Mutating a nanobody against a SpoIIAA-like protein

The target is a SpoIIAA-like protein from Ekhidna: MPIDQTTYKGKKIITVSYEDFQSKELMIESAKRLADYILSQPEDHIRVFMDLNEALGSREFMAASKAARLRVYAEKTTTSAAIGVTGMKKVLLKGYNAISKSKGVVPFDTKEQALEYLISDGEE

The starting binder is this nanobody: QVQLVESGGGLVQPGGSLRLSCVASGFTFDTQAANWFRQAPGKEREFVAGVLYEVGATYYADSVKGRFTVSRDDAKNTVYLQMNSLKPEDTGVYYCKRLLRNSRTALWGQGTQVTVSS

In silico complex, binder last:
């Protein structure tokens, strides 16, 4: 699970992809790892770009992601965007987003659209 | 502008109780989380207790579990920290921090002094 950071138009963005995380168990662990990485950052507001093309969606991954979100939301505000949200992942993401008053993870068709959303901090 | 003002600190004997208040004023947005931190002289600021508004979950540092209770009064836009069975180790400046939903900004109060001494 590559987790890196980059700068897009002067703003820090955490990037994550799911290469080599092609099992339910690995995807569950990925949710904990991403939350830990976000919580380790010094900033109060974290921008996250997620490339879900390689991600394996499952109800168990969504449950782990919801639990991890509670940990993060206790200490950080976030703006989160994803690409690769098609088919069943779309349904799972809707369920993930539906239980929170926050915007959650917003899906986009292209990385450029996602990055523009992230630097606007969700105001678009 | 939104401001946080802590109050309720003071000098108390070991075993005593204090109730801290954190009032938000000005324009208010949805609060995501409200947390209490404390800082003793020469030490780093440490997490004490907090509440995640969306689900009402409360969290406590191990050193205060069972003695401190965080609560809120949304009508007054206020978060409380009830501190019971106070120990000298609880001495410090207590800060209120709020995370506002869909905002880059965390708000900090100026702090209120708590001193637990004989």

The site on the target combines helical residues, including Leu70, Tyr73 and Ala74, with strand residues His45 and Thr77. Nearby loops supply acidic Asp44 and Asp121 and a polar stretch from Ser100 to Lys103. Numbering runs sequentially along each chain rather than by an antibody scheme.

All structures and binding outcomes here are predicted by computation, and none is measured. Each trial mutates the running best, initially the starting nanobody, and is compared with it.

1. Ala106Leu enlarges a CDR3 residue that rests against target Asp44. Computed binding goes down, and the variant has no reliable predicted pose. A bulky hydrocarbon may be a poor neighbour for a carboxylate, which prefers water or polar partners.

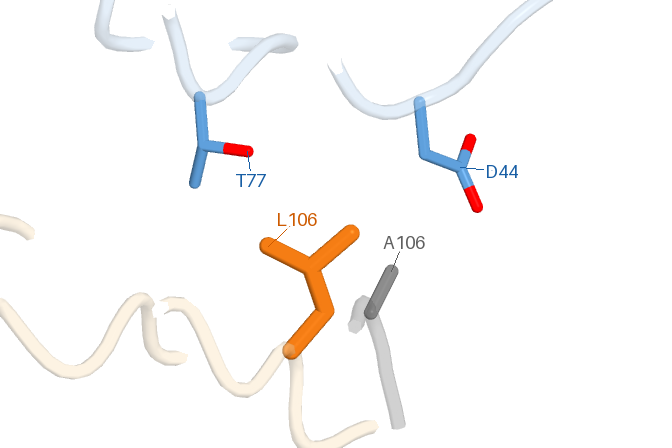
Ala106Leu is shown with the old side chain gray, the new one orange, and target Asp44 and Thr77 blue. Only one of the repeated predictions is pictured each time, with dashes for its possible hydrogen bonds; the text follows the consensus of the predictions, so the two can differ.

2. Glu54Asp + Arg101Glu changes two binder loops. Glu54 in CDR2 hydrogen-bonds to target Ser100 and the Lys101 backbone, while Arg101 in CDR3 lies against that lysine despite their shared charge. The pair ranks lower, with its placement uncertain. Aspartate may be too short to keep the hydrogen bonds, but the two effects cannot be separated.

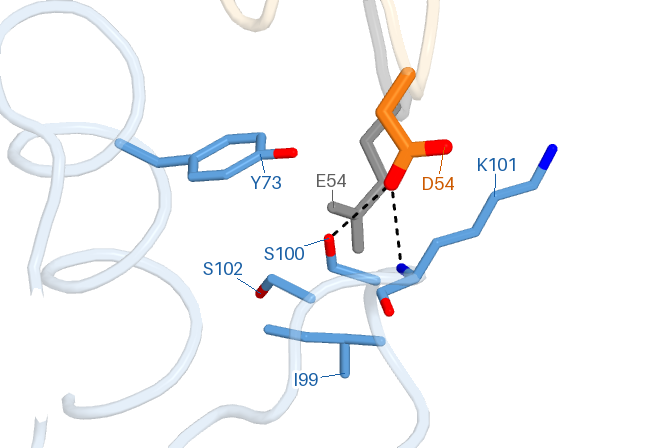
Glu54Asp appears with target Tyr73 and Ile99 through Ser102.

3. Ser103Gly removes the side chain of a CDR3 residue whose backbone hydrogen-bonds to target Thr77. This variant ranks lower and yields no dependable pose. Glycine could still make that bond, so added loop flexibility is a possible cause.

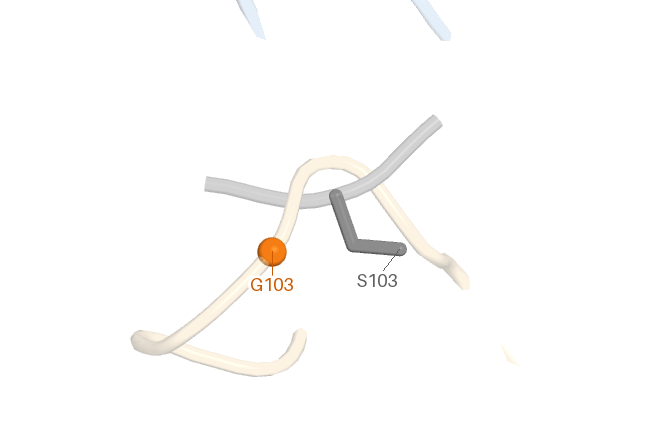
Ser103Gly is shown with no target residue near enough to draw.

4. Ala106Pro puts a ring in place of the methyl group touching target Asp44. Computed binding goes down. The new contacts are uncertain, but proline restricts the backbone and lacks an amide hydrogen, either of which could disturb CDR3.

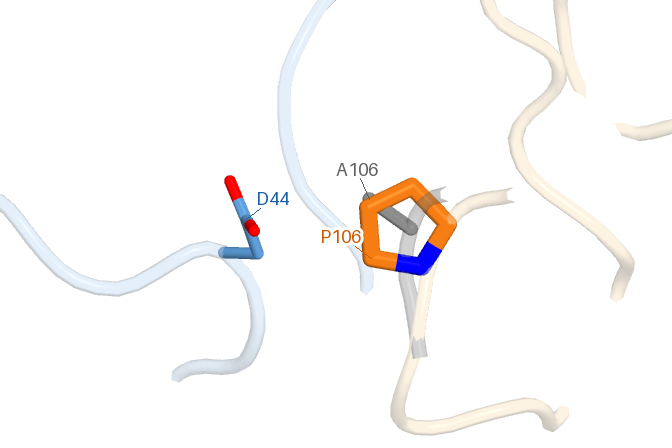
Ala106Pro sits beside target Asp44.

5. Leu52Glu introduces a charge where CDR2 nestles against target Leu70 and Tyr73. The design ranks lower and cannot be placed reliably. Burying a carboxylate against this largely nonpolar patch is probably costly.

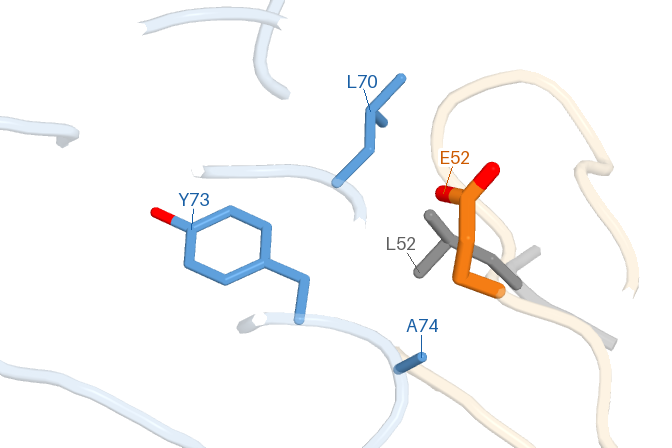
Leu52Glu is drawn with target Leu70, Tyr73 and Ala74.

6. Glu54Lys + Lys97Tyr replaces both the glutamate bonded to target Ser100 and Lys101 and the CDR3 lysine that forms a salt bridge with target Asp44. Computed binding goes down, leaving the pose unclear. Losing either polar link could account for this.

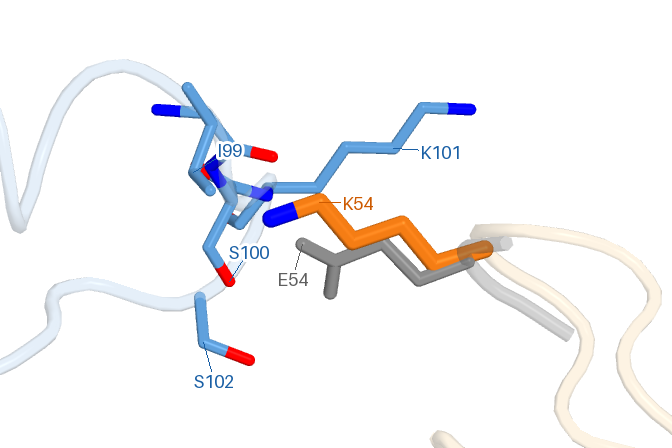
Glu54Lys is overlaid on the earlier pose, near target Ile99 through Ser102.

7. Leu52Trp brings a large aromatic group to the contact with target Leu70 and Tyr73. It ranks lower, without a trustworthy pose. Hydrophobic character alone seems insufficient here, and the indole may be too big.

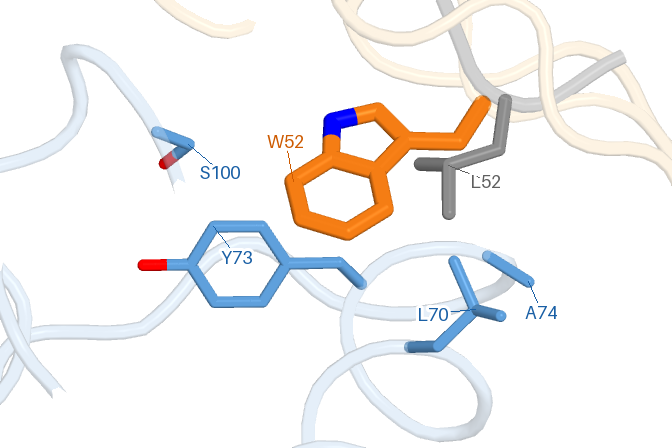
Leu52Trp appears with target Leu70, Tyr73, Ala74 and Ser100.

8. Tyr59His shrinks a CDR2 ring that leans on target Ala74. Computed binding goes up, and this variant becomes the running best. The histidine only grazes Ala74, so the contacts do not explain the gain.

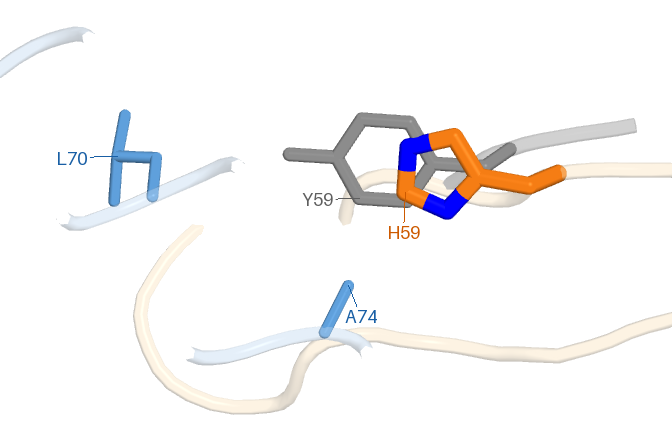
Tyr59His is shown with target Leu70 and Ala74.

9. Arg104Ser shortens a CDR3 residue that touches target His45 and Asp121. In the running best, the arginine also forms a salt bridge with target Glu123, while lying near the target's positive Lys11 and Arg47. The variant ranks far higher and is carried forward. Serine keeps the His45 contact. Relief from like-charge repulsion plausibly outweighs the lost salt bridge, a reason to consider all the neighbours of a charged residue.

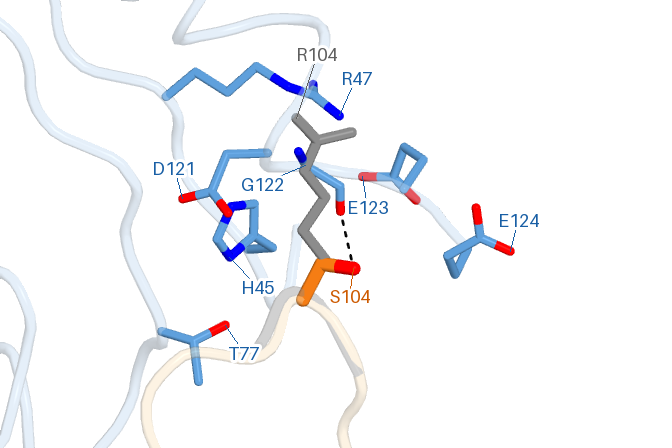
Arg104Ser is drawn among target His45, Arg47, Thr77 and Asp121 through Glu124.

10. Leu99Ile moves the branch point of a CDR3 side chain lying against target Glu75, Lys76 and Thr77. Computed binding goes down sharply, and no clear pose emerges. The two residues are equal in size, so branching next to the backbone likely spoils the fit or the loop shape.

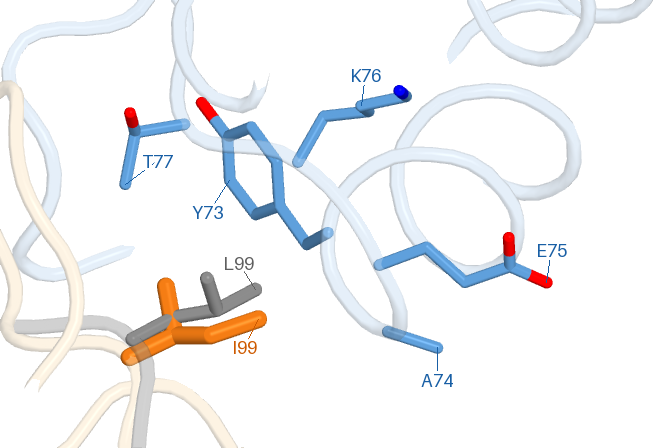
Leu99Ile appears beside target Tyr73 through Thr77.

11. Leu52Phe swaps the leucine touching target Leu70 and Tyr73 for a flat ring. The result ranks far lower, with no dependable placement. Together with glutamate and tryptophan, this suggests that the patch suits a nonpolar side chain of leucine's size and shape.

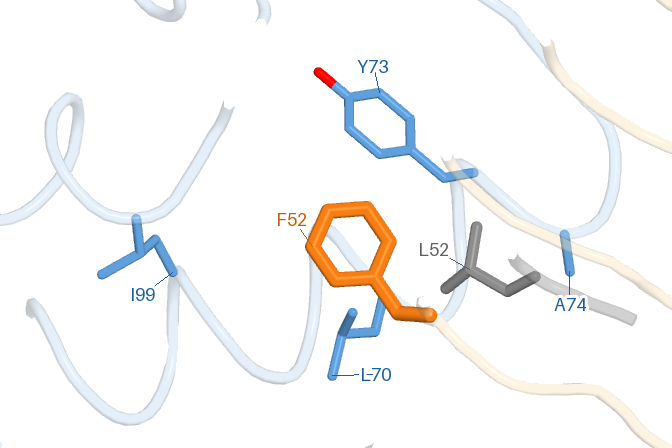
Leu52Phe is shown with target Leu70, Tyr73, Ala74 and Ile99.

12. Gln32Trp + Ala106Arg enlarges two binder residues. Gln32 in CDR1 touches target Tyr73 and hydrogen-bonds to the backbone of Tyr73 and Lys76, while Ala106 meets target Asp44. Computed binding goes far down, and the pose is unresolved. Tryptophan probably cannot reproduce glutamine's bonds, though the arginine may also contribute.

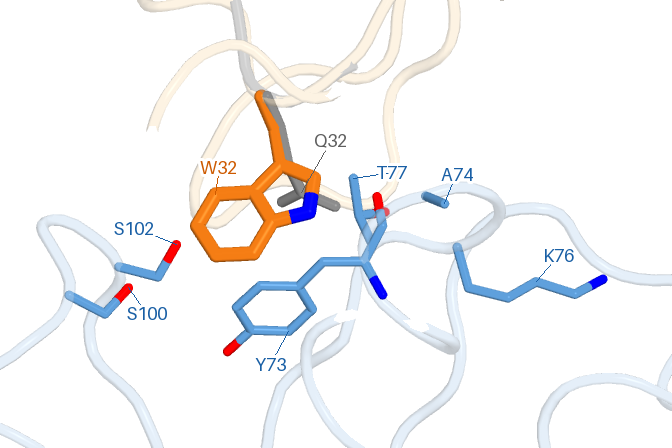
Gln32Trp is laid onto the earlier pose, near target residues including Tyr73 and Lys76.

13. Gln32Arg changes only the glutamine bonded to the target backbone at Tyr73 and Lys76. It ranks far lower and gives no reliable pose. Arginine can donate hydrogen bonds too, so this position appears to need the shorter reach or neutral amide of glutamine.

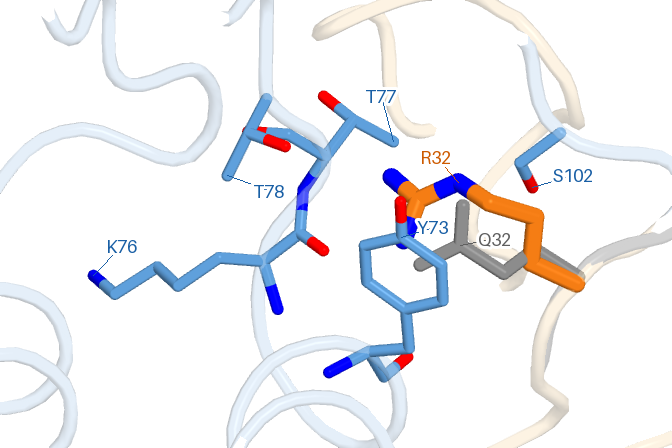
Gln32Arg is overlaid on the earlier pose, with target Tyr73, Lys76, Thr77, Thr78 and Ser102.

14. Ala106Asn adds a small amide at the contact with target Asp44. Computed binding goes up, and the mutation joins the running best. Asparagine still touches Asp44 and gains a hydrogen bond to target Thr77, while binder Ser103 loses its backbone bond to that threonine. A compact polar group seems to suit these surroundings better than alanine, leucine or proline.

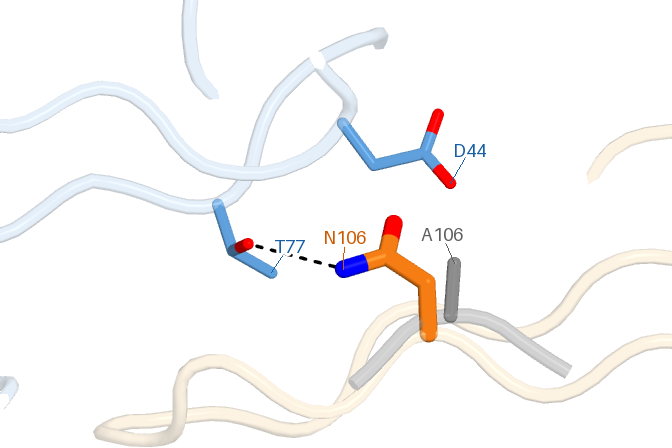
Ala106Asn is drawn with target Asp44 and Thr77.

15. Ala34Ser + Leu100Ile alters a CDR1 residue with no persistent target contact and a CDR3 residue that just brushes target Thr77. The pair ranks higher, and both mutations are kept. Their contacts are unchanged and offer no explanation. An effect on loop shape is possible, but neither mutation can be credited alone.

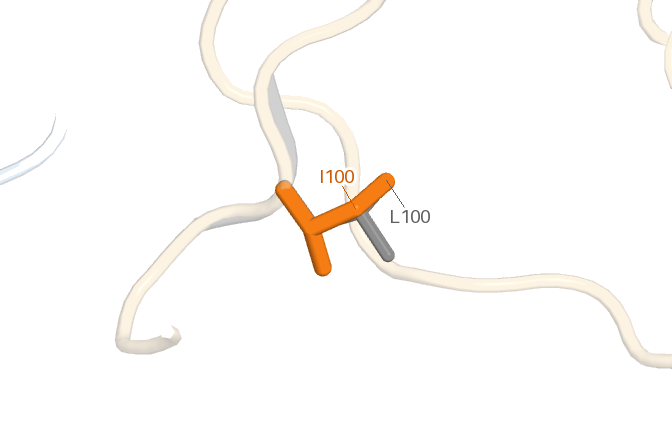
Leu100Ile is shown with no target residue close enough to include.

16. Ala33Tyr + Asn35Trp places two aromatics in CDR1, where Ala33 touches target Ala74 and Asn35 hydrogen-bonds to its backbone. Computed binding goes down steeply, with the placement left in doubt. One or both rings may crowd this close approach to the helix.

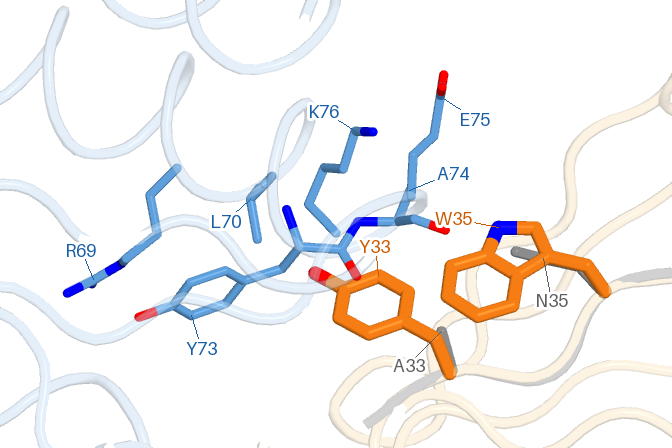
Ala33Tyr + Asn35Trp is laid onto the earlier pose, beside target Arg69, Leu70 and Tyr73 through Lys76.

17. Asn102Gly + Asn106Ala removes two CDR3 amides. In the running best, Asn102 hydrogen-bonds to the target backbone at Lys101 and Lys103 and touches Ser102 and Lys103, while Asn106 engages target Asp44 and Thr77. The variant ranks far lower. Glycine makes no lasting contact, alanine retains only Asp44, and binder Arg101 loses touch with target Ser102. Binder Ser103 regains its bond to Thr77, and binder Lys97 gains packing against Asp44 and a bond to the target's Glu75 backbone. These additions apparently cannot offset the losses, though each mutation's share is unknown.

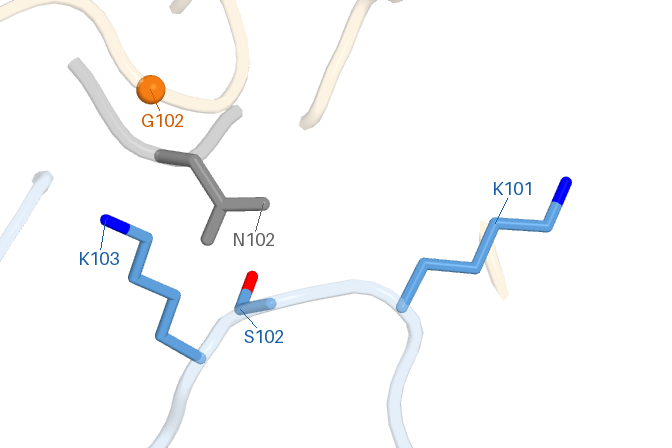
Asn102Gly appears with target Lys101, Ser102 and Lys103.

The overall best design comes from trial 15, carries Ala34Ser + Tyr59His + Leu100Ile + Arg104Ser + Ala106Asn, and ranks far higher than the start, with a confidently predicted interface. Its sequence is: QVQLVESGGGLVQPGGSLRLSCVASGFTFDTQASNWFRQAPGKEREFVAGVLYEVGATHYADSVKGRFTVSRDDAKNTVYLQMNSLKPEDTGVYYCKRLIRNSSTNLWGQGTQVTVSS

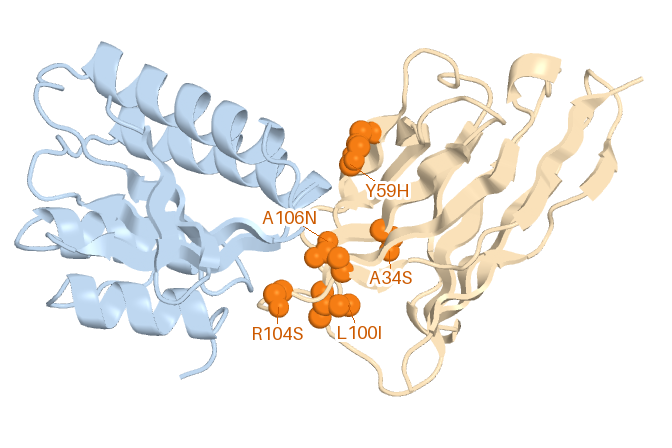
The final complex shows the target in pale blue and the binder in pale orange, with side chains that differ from the start as orange spheres.

Against this target, the predictions favor a close fit along the stretch from Leu70 to Thr77. On the binder, that means leucines at 52 and 99 for packing and glutamine at 32 for bonds to the target backbone, each supported by single mutations. Small Ala33, the hydrogen bonds of Asn35, Glu54 and Asn102, and the Lys97 salt bridge also look worth keeping, although they are tested only in paired mutations.

Near target Asp44, His45 and Thr77, the predictions favor compact, neutral, polar side chains: serine at binder position 104 and asparagine at 106. Binder His59 and the pairing of Ser34 with Ile100 are also preferred, for reasons the contacts leave open. The changes to avoid in the binder are aromatics or an acid at 52, isoleucine at 99, arginine at 32 or 104, large rings at 33 and 35 together, glycine at 103, and leucine or proline at 106.